Student: What chemical problem does this site pose?

Tutor: The target, a bacterial MarR family transcriptional regulator, mixes greasy helical surface with acidic and basic side chains, so a binder must suit both. Structures and binding outcomes here are all computed, not measured.

Student: The target is: MKTEDMLIGALLRVPAQAIQRRLIKGLNAAGFDELRLPHMAVLQFPGPDGARPGTIAERAGMSKQAINQLLRSLEGFGYIVRSDVPDEGRARIVRFTERGHAAFGKMVDLLRDIEDEWRAELGSERFAQLKELLFAVWDSPLVR

The starting minibinder is: MSEKEELIKEAFEAYEKVSKKFEKFDLSPGEIMYYVLLSDDPAMREVAEKLKKEFGNTKTVKNFSNYAYLAKHKPSLSPEEAFFKAFSEN

Predicted complex (target, then binder):
């Protein structure tokens, strides 16, 4: 299969899904057994700590209702709580519990591992170039 | 200044460097933390590894979150004072 035969959407989607599966597998192996692939909508970069549910929903491209269901799930498993912010009216922000901090700390290790694995597979120069191209798209009208 | 305090200062300087580099994006504290901890820049990788060795990833993430809270809700503290408080009292 030649590169020109693949559409950019598929080329982005398949590797992104593989990263999410790798993260969930690693988190489950580390003792965070309740976490499932849908929770990545909340947990993925930049994470939920200090964020409002609406901000998380925007990042994930999901409805507030869908995100709130995932937040309730994570709260029920003891990863997050909702917290009042005194000077921001009735807005409740998401905060990690100690278990949430532990899971997210493990995710930092897993993300480092993924970066190293991709760098090894592609080579440092090509991996850096891939990231630069993706960042150029990110810093463009295509995404903003 | 102790080795721990020097590390905290290095981490603050790394945080500020990322914040300034991406200023036009108005990154959240969590986004800036990710860049500090996961950067391929050799100097930042060294800081990230020192933070992991000194505090572990769990406490490092928590300390960055505490800094974000202090920076927003305790404006009488300078950013550096807030950062040291977040990393020193836990």
């Amino acid at each position: 299969m030649k590169t020109e035969d693949m559409l950019i959407g598929a080329l982005l989607r398949v590797p992104a899904q593989a990263i999410q599966r790798r993260l969930i597998k690693g988190l489950n192996a580390a003792g965070f057994d309740e976490l499932r692939l849908p929770h990545m909508a909340v947990l993925q970069f930049p994470g939920p700590d200090g964020a409002r549910p609406g901000t998380i929903a925007e990042r994930a491209g999901m409805s507030k209702q869908a995100i709130n269901q995932l937040l309730r799930s994570l709260e029920g498993f003891g990863y997050i709580v909702r917290s009042d912010v005194p000077d921001e009216g009735r807005a409740r922000i998401v905060r990690f519990t100690e278990r949430g901090h532990a899971a997210f700390g493990k995710m930092v290790d897993l993300l480092r591992d993924i970066e190293d694995e991709w760098r090894a597979e592609l080579g440092s120069e090509r991996f850096a170039q891939l990231k630069e191209l993706l960042f150029a798209v990110w810093d463009s009208p295509l995404v903003r | 200044m102790s080795e721990k305090e020097e590390l905290i200062k290095e981490a603050f300087e790394a945080y500020e460097k990322v914040s300034k580099k991406f200023e036009k994006f108005d990154l959240s504290p969590g986004e800036i933390m990710y860049y500090v901890l996961l950067s391929d820049d050799p100097a930042m990788r060294e800081v990230a590894e020192k933070l992991k060795k000194e505090f572990g990833n769990t406490k490092t993430v928590k300390n960055f979150s505490n800094y974000a809270y202090l920076a927003k809700h305790k404006p009488s503290l300078s950013p550096e004072e807030a950062f040291f408080k977040a990393f020193s009292e836990n």

Swapped residues are the binder's, and their partners the target's. In the first round, Phe22 touches Phe135, while Leu37 meets Val108 and hydrogen-bonds through its backbone to Arg112. Does Phe22Ala/Leu37Lys sacrifice predicted binding strength?

Tutor: Yes, heavily, and no reliable pose emerges. Removing a ring and placing charge beside a greasy patch may both hurt.

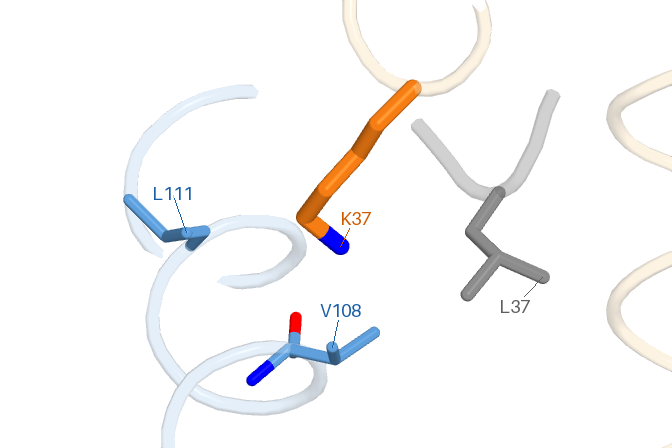
Leu37Lys overlaid on the earlier pose near Val108 and Leu111, with the old side chain gray, the new orange and target residues blue. Each close-up shows one of several predicted models, with close polar atoms joined by dashes; the discussion ignores those that don't recur across predictions.

Student: Tyr34 rests on Phe45, Pro46, Phe104 and Leu111; His73 grazes Val85. Should Tyr34Trp/His73Tyr bind worse than the start?

Tutor: No, it should bind better, and becomes the working design. Trp34 trades Phe45 for Met107, and Tyr73 lies against Val85 and Ile93. Larger rings plausibly cover more nonpolar surface.

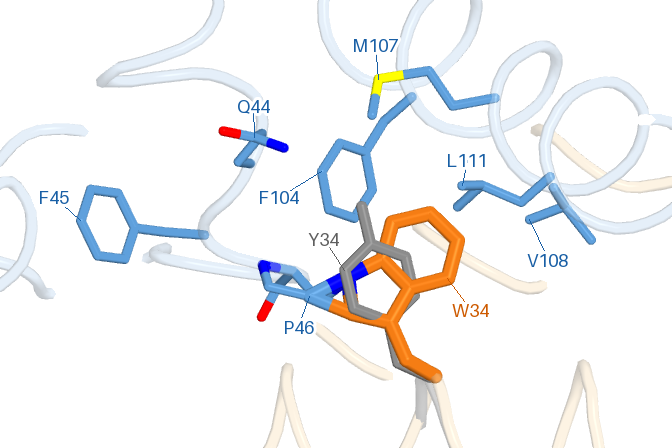
Tyr34Trp among Phe45, Pro46, Phe104, Met107 and Leu111.

Student: Glu31 touches Pro46; Leu37 now only brushes Val108 and Arg112. Is Glu31Lys/Leu37Trp a gain, a loss or neutral?

Tutor: A large predicted loss. Trp37 contacts Val108 and Arg112, but Lys31 sits near Arg59, suggesting repulsion between positive charges.

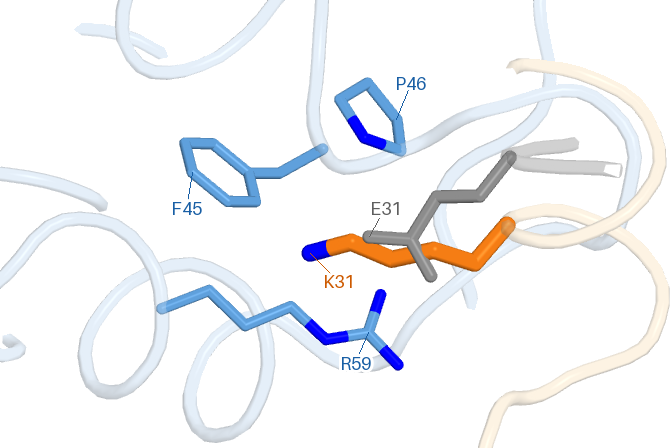
Glu31Lys near Phe45, Pro46 and Arg59.

Student: Ala48 has no steady partner, Asn57 touches Gly105 and hydrogen-bonds to Asp109, and Lys62 leans on His101. What does Ala48Met/Asn57Leu/Lys62Arg do to complex formation?

Tutor: It is predicted to favor it, and all three swaps join the working design. Met48 remains unpartnered, Leu57 keeps only Gly105, and Arg62 stays on His101. The binder's Phe25 gains the target's Arg144, but the contacts don't clearly explain the improvement.

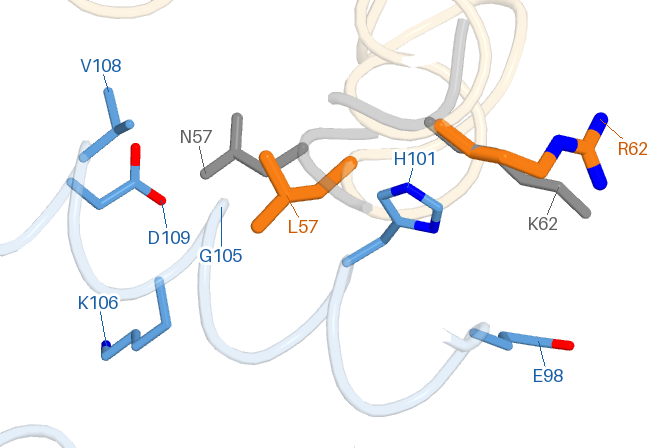
Asn57Leu and Lys62Arg with Glu98, His101, Gly105 and Asp109.

Student: Ala68 touches Asp49, and Tyr69 covers Ile93 and Arg95. Lys72 salt-bridges Asp49 and hydrogen-bonds to Gly50's backbone. Would Ala68Val/Tyr69Glu/Lys72Glu raise or lower binding?

Tutor: Lower it, the model predicts. Glu69 pairs with Arg95, but Val68 and Glu72 hardly reach Asp49. The new pair probably cannot repay the lost ring and lysine contacts.

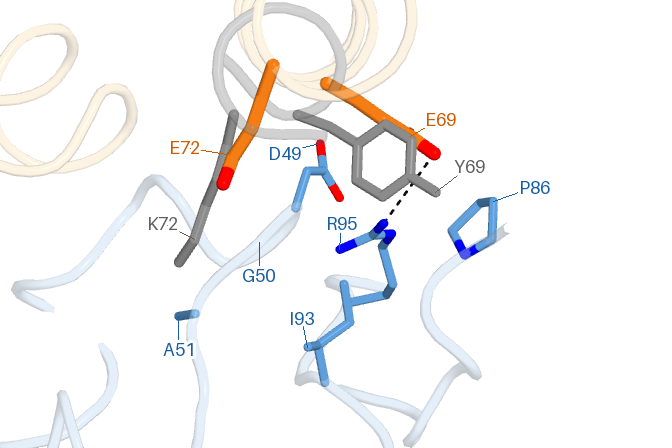
Tyr69Glu and Lys72Glu around Asp49, Gly50, Ile93 and Arg95.

Student: Glu31 now pairs with Arg59 beside Pro46, and Trp34 nestles against Gln44, Phe104, Met107 and Leu111. How's binding affected by Glu31Ile/Trp34Asn?

Tutor: Very negatively in the prediction, with no trustworthy pose. Isoleucine cannot form a salt bridge, and small, polar asparagine likely leaves the greasy patch uncovered.

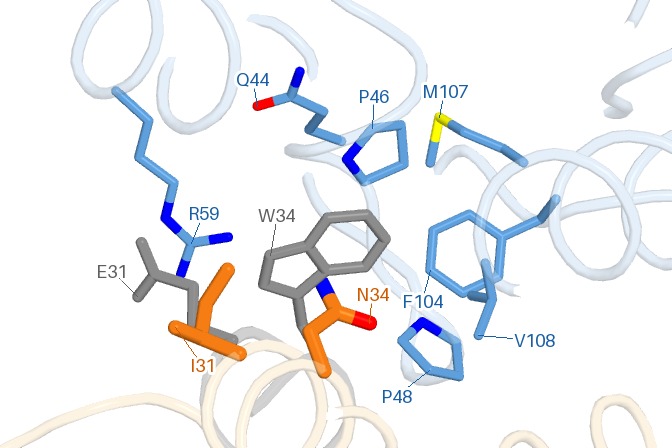
Trp34Asn and Glu31Ile near Gln44, Arg59, Phe104 and Met107.

Student: Met33 touches Pro48 and Phe104, Lys52 pairs with Asp109, and Glu31 with Arg59. Does Glu31Ile/Met33Phe/Lys52Glu sacrifice strength?

Tutor: Yes, predicted strength falls sharply. Phe33 keeps both partners, while Ile31 merely rests on Arg59. Glu52 pairs with Arg112 but faces negative Asp109. Breaking the original charge pairs may be the cost.

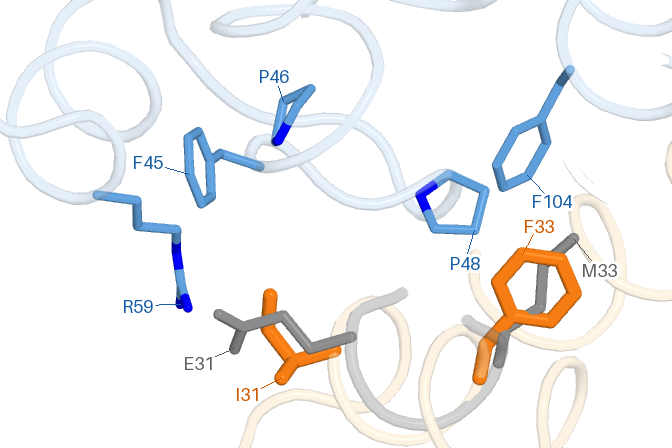
Glu31Ile and Met33Phe with Pro46, Pro48, Arg59 and Phe104.

Student: Phe25 lies on Trp138, Asp139 and Arg144, Met33 on Pro48 and Phe104, and Ala68 on Asp49. Should Phe25Trp/Met33Val/Ala68Arg bind worse than the working design?

Tutor: Yes, it should bind far worse. Trp25 adds Phe135 and a hydrogen bond to Asp139, and Arg68 bonds to Asp49's backbone. Yet Val33 loses steady contact, perhaps being too short.

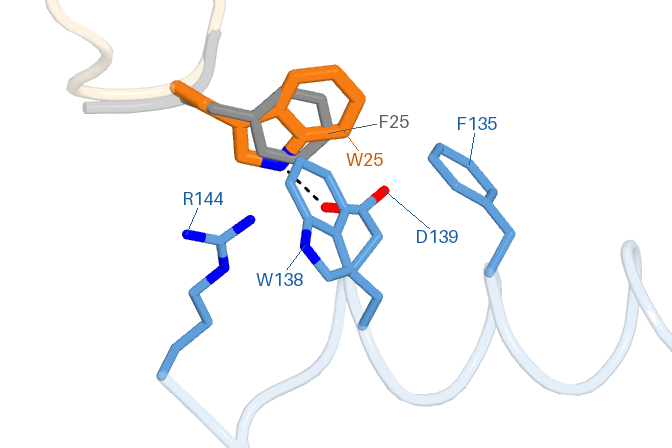
Phe25Trp with Phe135, Trp138, Asp139 and Arg144.

Student: Ser28 hydrogen-bonds to Asp49, and Met33 meets Pro48 and Phe104. How would you label Ser28Ile/Met33Phe?

Tutor: A large predicted loss. Ile28 moves to Thr55 and Arg59, and Phe33 trades Pro48 for Asp49. That acid may be poorly served by a ring in place of a hydroxyl.

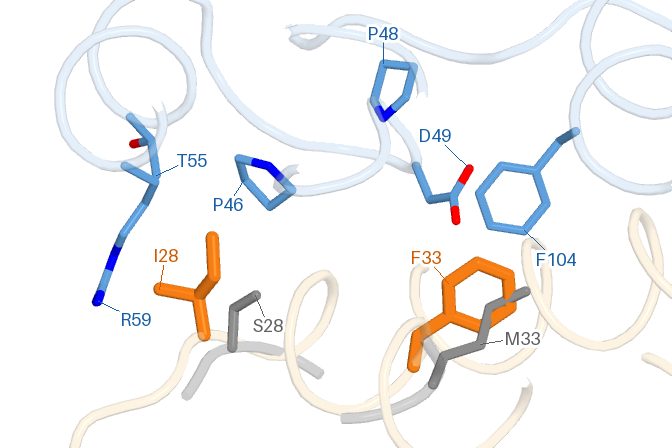
Met33Phe and Ser28Ile near Pro48, Asp49, Thr55, Arg59 and Phe104.

Student: Phe25 spans Trp138, Asp139 and Arg144, Leu57 touches Gly105, and Tyr69 covers Ile93 and Arg95. What's the forecast for Phe25Leu/Leu57Glu/Tyr69Ala?

Tutor: Complex formation is predicted to be strongly disfavored. Leu25 retains only Trp138, Ala69 touches just Asp49, and Glu57 approaches negative Asp109. Lost aromatic coverage and repulsion could each contribute.

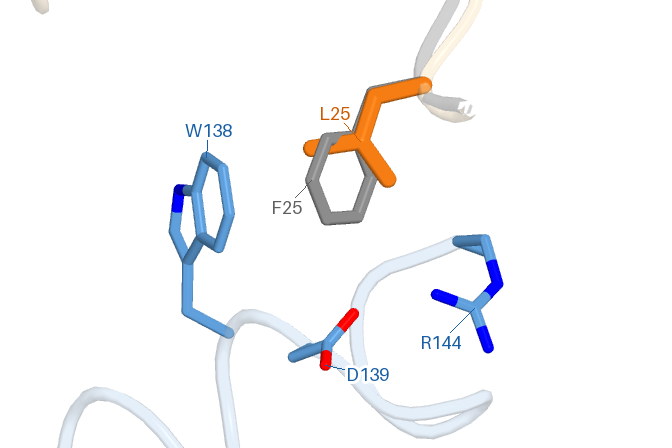
Phe25Leu beside Trp138, Asp139 and Arg144.

Student: Gly30's backbone bonds to Asp49, and Lys72 holds Asp49 and Gly50. Tyr73 bonds to Gly50 and touches Val85, Glu88 and Ile93. Would Gly30Asn/Lys72His/Tyr73Gln raise or lower binding?

Tutor: It is expected to lower it. Asn30 meets Gly47 and Asp49's backbone, but His72 disengages and Gln73 only skims Val85. Losing the lysine's salt bridge is again a suspect.

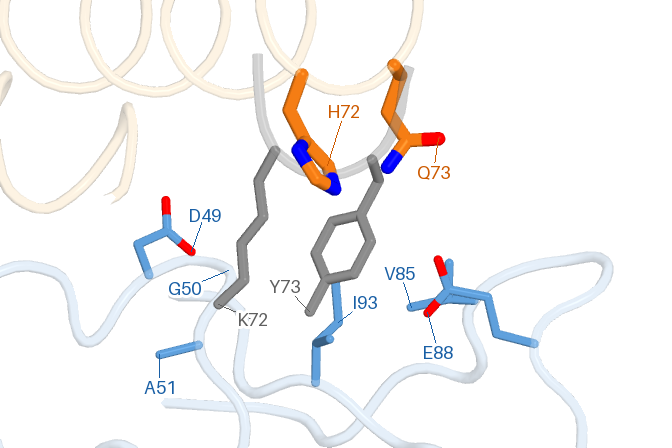
Tyr73Gln and Lys72His around Asp49, Gly50, Val85 and Ile93.

Student: Lys24 pairs with Asp139, Ser39's backbone bonds to Arg112, and Ala68 touches Asp49. How does Lys24Ile/Ser39Phe/Ala68Gln affect binding?

Tutor: Predicted binding suffers badly, and the model finds no convincing pose. A missing salt bridge or added bulk could be responsible.

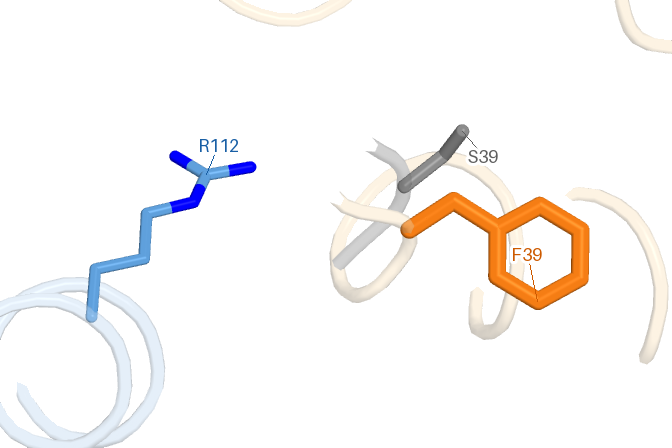
Ser39Phe beside Arg112.

Student: Trp34 contacts Gln44, Phe104, Met107 and Leu111; Leu38 contacts Val108 and Leu111. Is strength sacrificed with Trp34Met/Leu38Tyr?

Tutor: Yes, it is predicted to drop. Tyr38 keeps both partners, but Met34 lets go of Met107 and Leu111, suggesting that a slender chain cannot replace the broad ring.

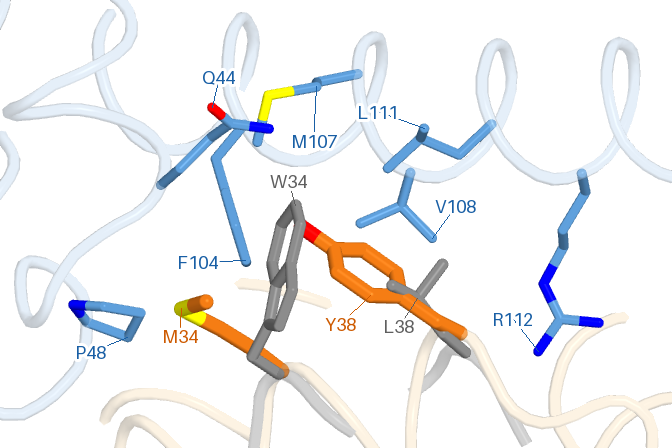
Trp34Met and Leu38Tyr among Phe104, Met107, Val108 and Leu111.

Student: Asp40 salt-bridges Arg112 and Lys131 but sits near Glu115; Leu57 touches Gly105. Should Asp40Asn/Leu57Asp bind worse?

Tutor: No, it should bind about the same, and the working design stays. Asn40 hydrogen-bonds to Arg112, and Asp57 has no steady partner. Relief from Glu115's repulsion may offset the lost bridges, and leucine seems dispensable at 57.

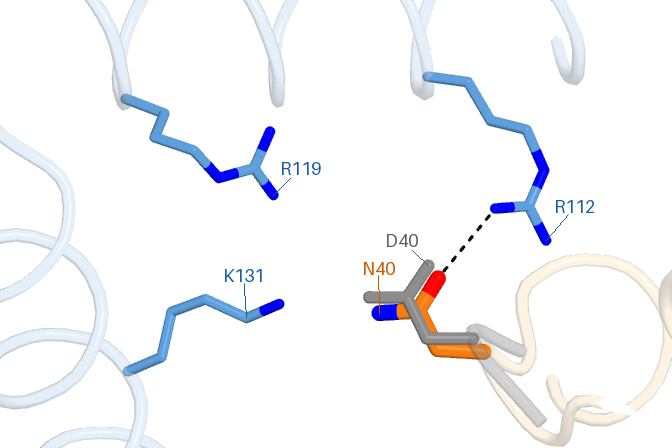
Asp40Asn with Arg112, Arg119 and Lys131.

Student: The backbones of Gly30 and Ser39 bond to Asp49 and Arg112, respectively. Is Gly30Glu/Ser39Ala a gain, a loss or neutral?

Tutor: A predicted loss. Glu30 pairs with Arg59 and Ala39 scarcely reaches Arg112, but both backbone bonds vanish. These swaps may shift the main chain out of position.

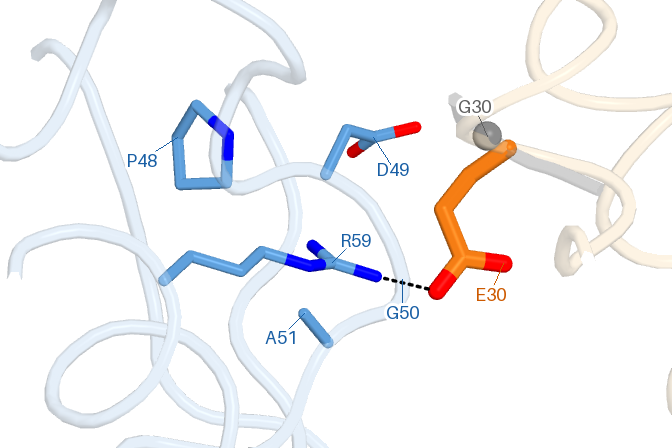
Gly30Glu near Pro48, Asp49 and Arg59.

Student: Arg62 leans on His101, Tyr73 spans Gly50, Val85, Glu88 and Ile93, and Ala86 has no steady partner. What do you predict for Arg62Lys/Tyr73His/Ala86Gly?

Tutor: Complex formation should be essentially unaffected, so the working design stays. Lys62 keeps His101 and pairs with Glu98, His73 touches Val85 and bonds to Asp49's backbone, and Gly86 remains unpartnered. This hints that Trp34 mattered more than Tyr73 in the second round.

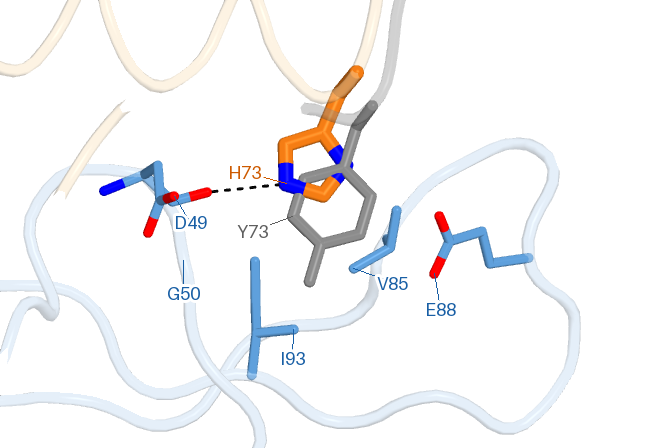
Tyr73His with Asp49, Gly50, Val85, Glu88 and Ile93.

Student: Which design is best overall?

Tutor: The one carrying Tyr34Trp/Ala48Met/Asn57Leu/Lys62Arg/His73Tyr, predicted to bind far better than the start, with a confidently modelled interface: MSEKEELIKEAFEAYEKVSKKFEKFDLSPGEIMWYVLLSDDPAMREVMEKLKKEFGLTKTVRNFSNYAYLAKYKPSLSPEEAFFKAFSEN

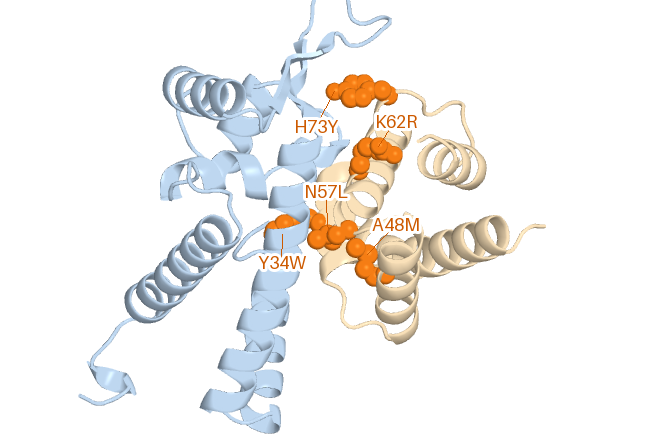
The final complex, target pale blue and binder pale orange, with side chains that differ from the start as orange spheres.

Student: So what does this target want?

Tutor: Every round combined swaps, so individual preferences are inferences. The predictions favor a broad aromatic at binder position 34, flanked by Met33 and Leu38, over the target's Phe104, Met107, Val108 and Leu111. They also favor rings at binder positions 22, 25 and 69, the first two against the target's Trp138 and the last against its Ile93 and Arg95.

Around these, they favor matched charges: the binder's Glu31 with the target's Arg59, Lys72 with Asp49, Lys52 with Asp109, and Lys24 with Asp139. The binder's Ser28, Gly30 and Ser39 preserve hydrogen bonds to the target's Asp49 and Arg112, while binder positions 40, 57, 62 and 73 appear more tolerant.

They disfavor shrinking the central rings, reversing paired charges and disturbing backbone hydrogen bonds, even when a new contact appears in exchange.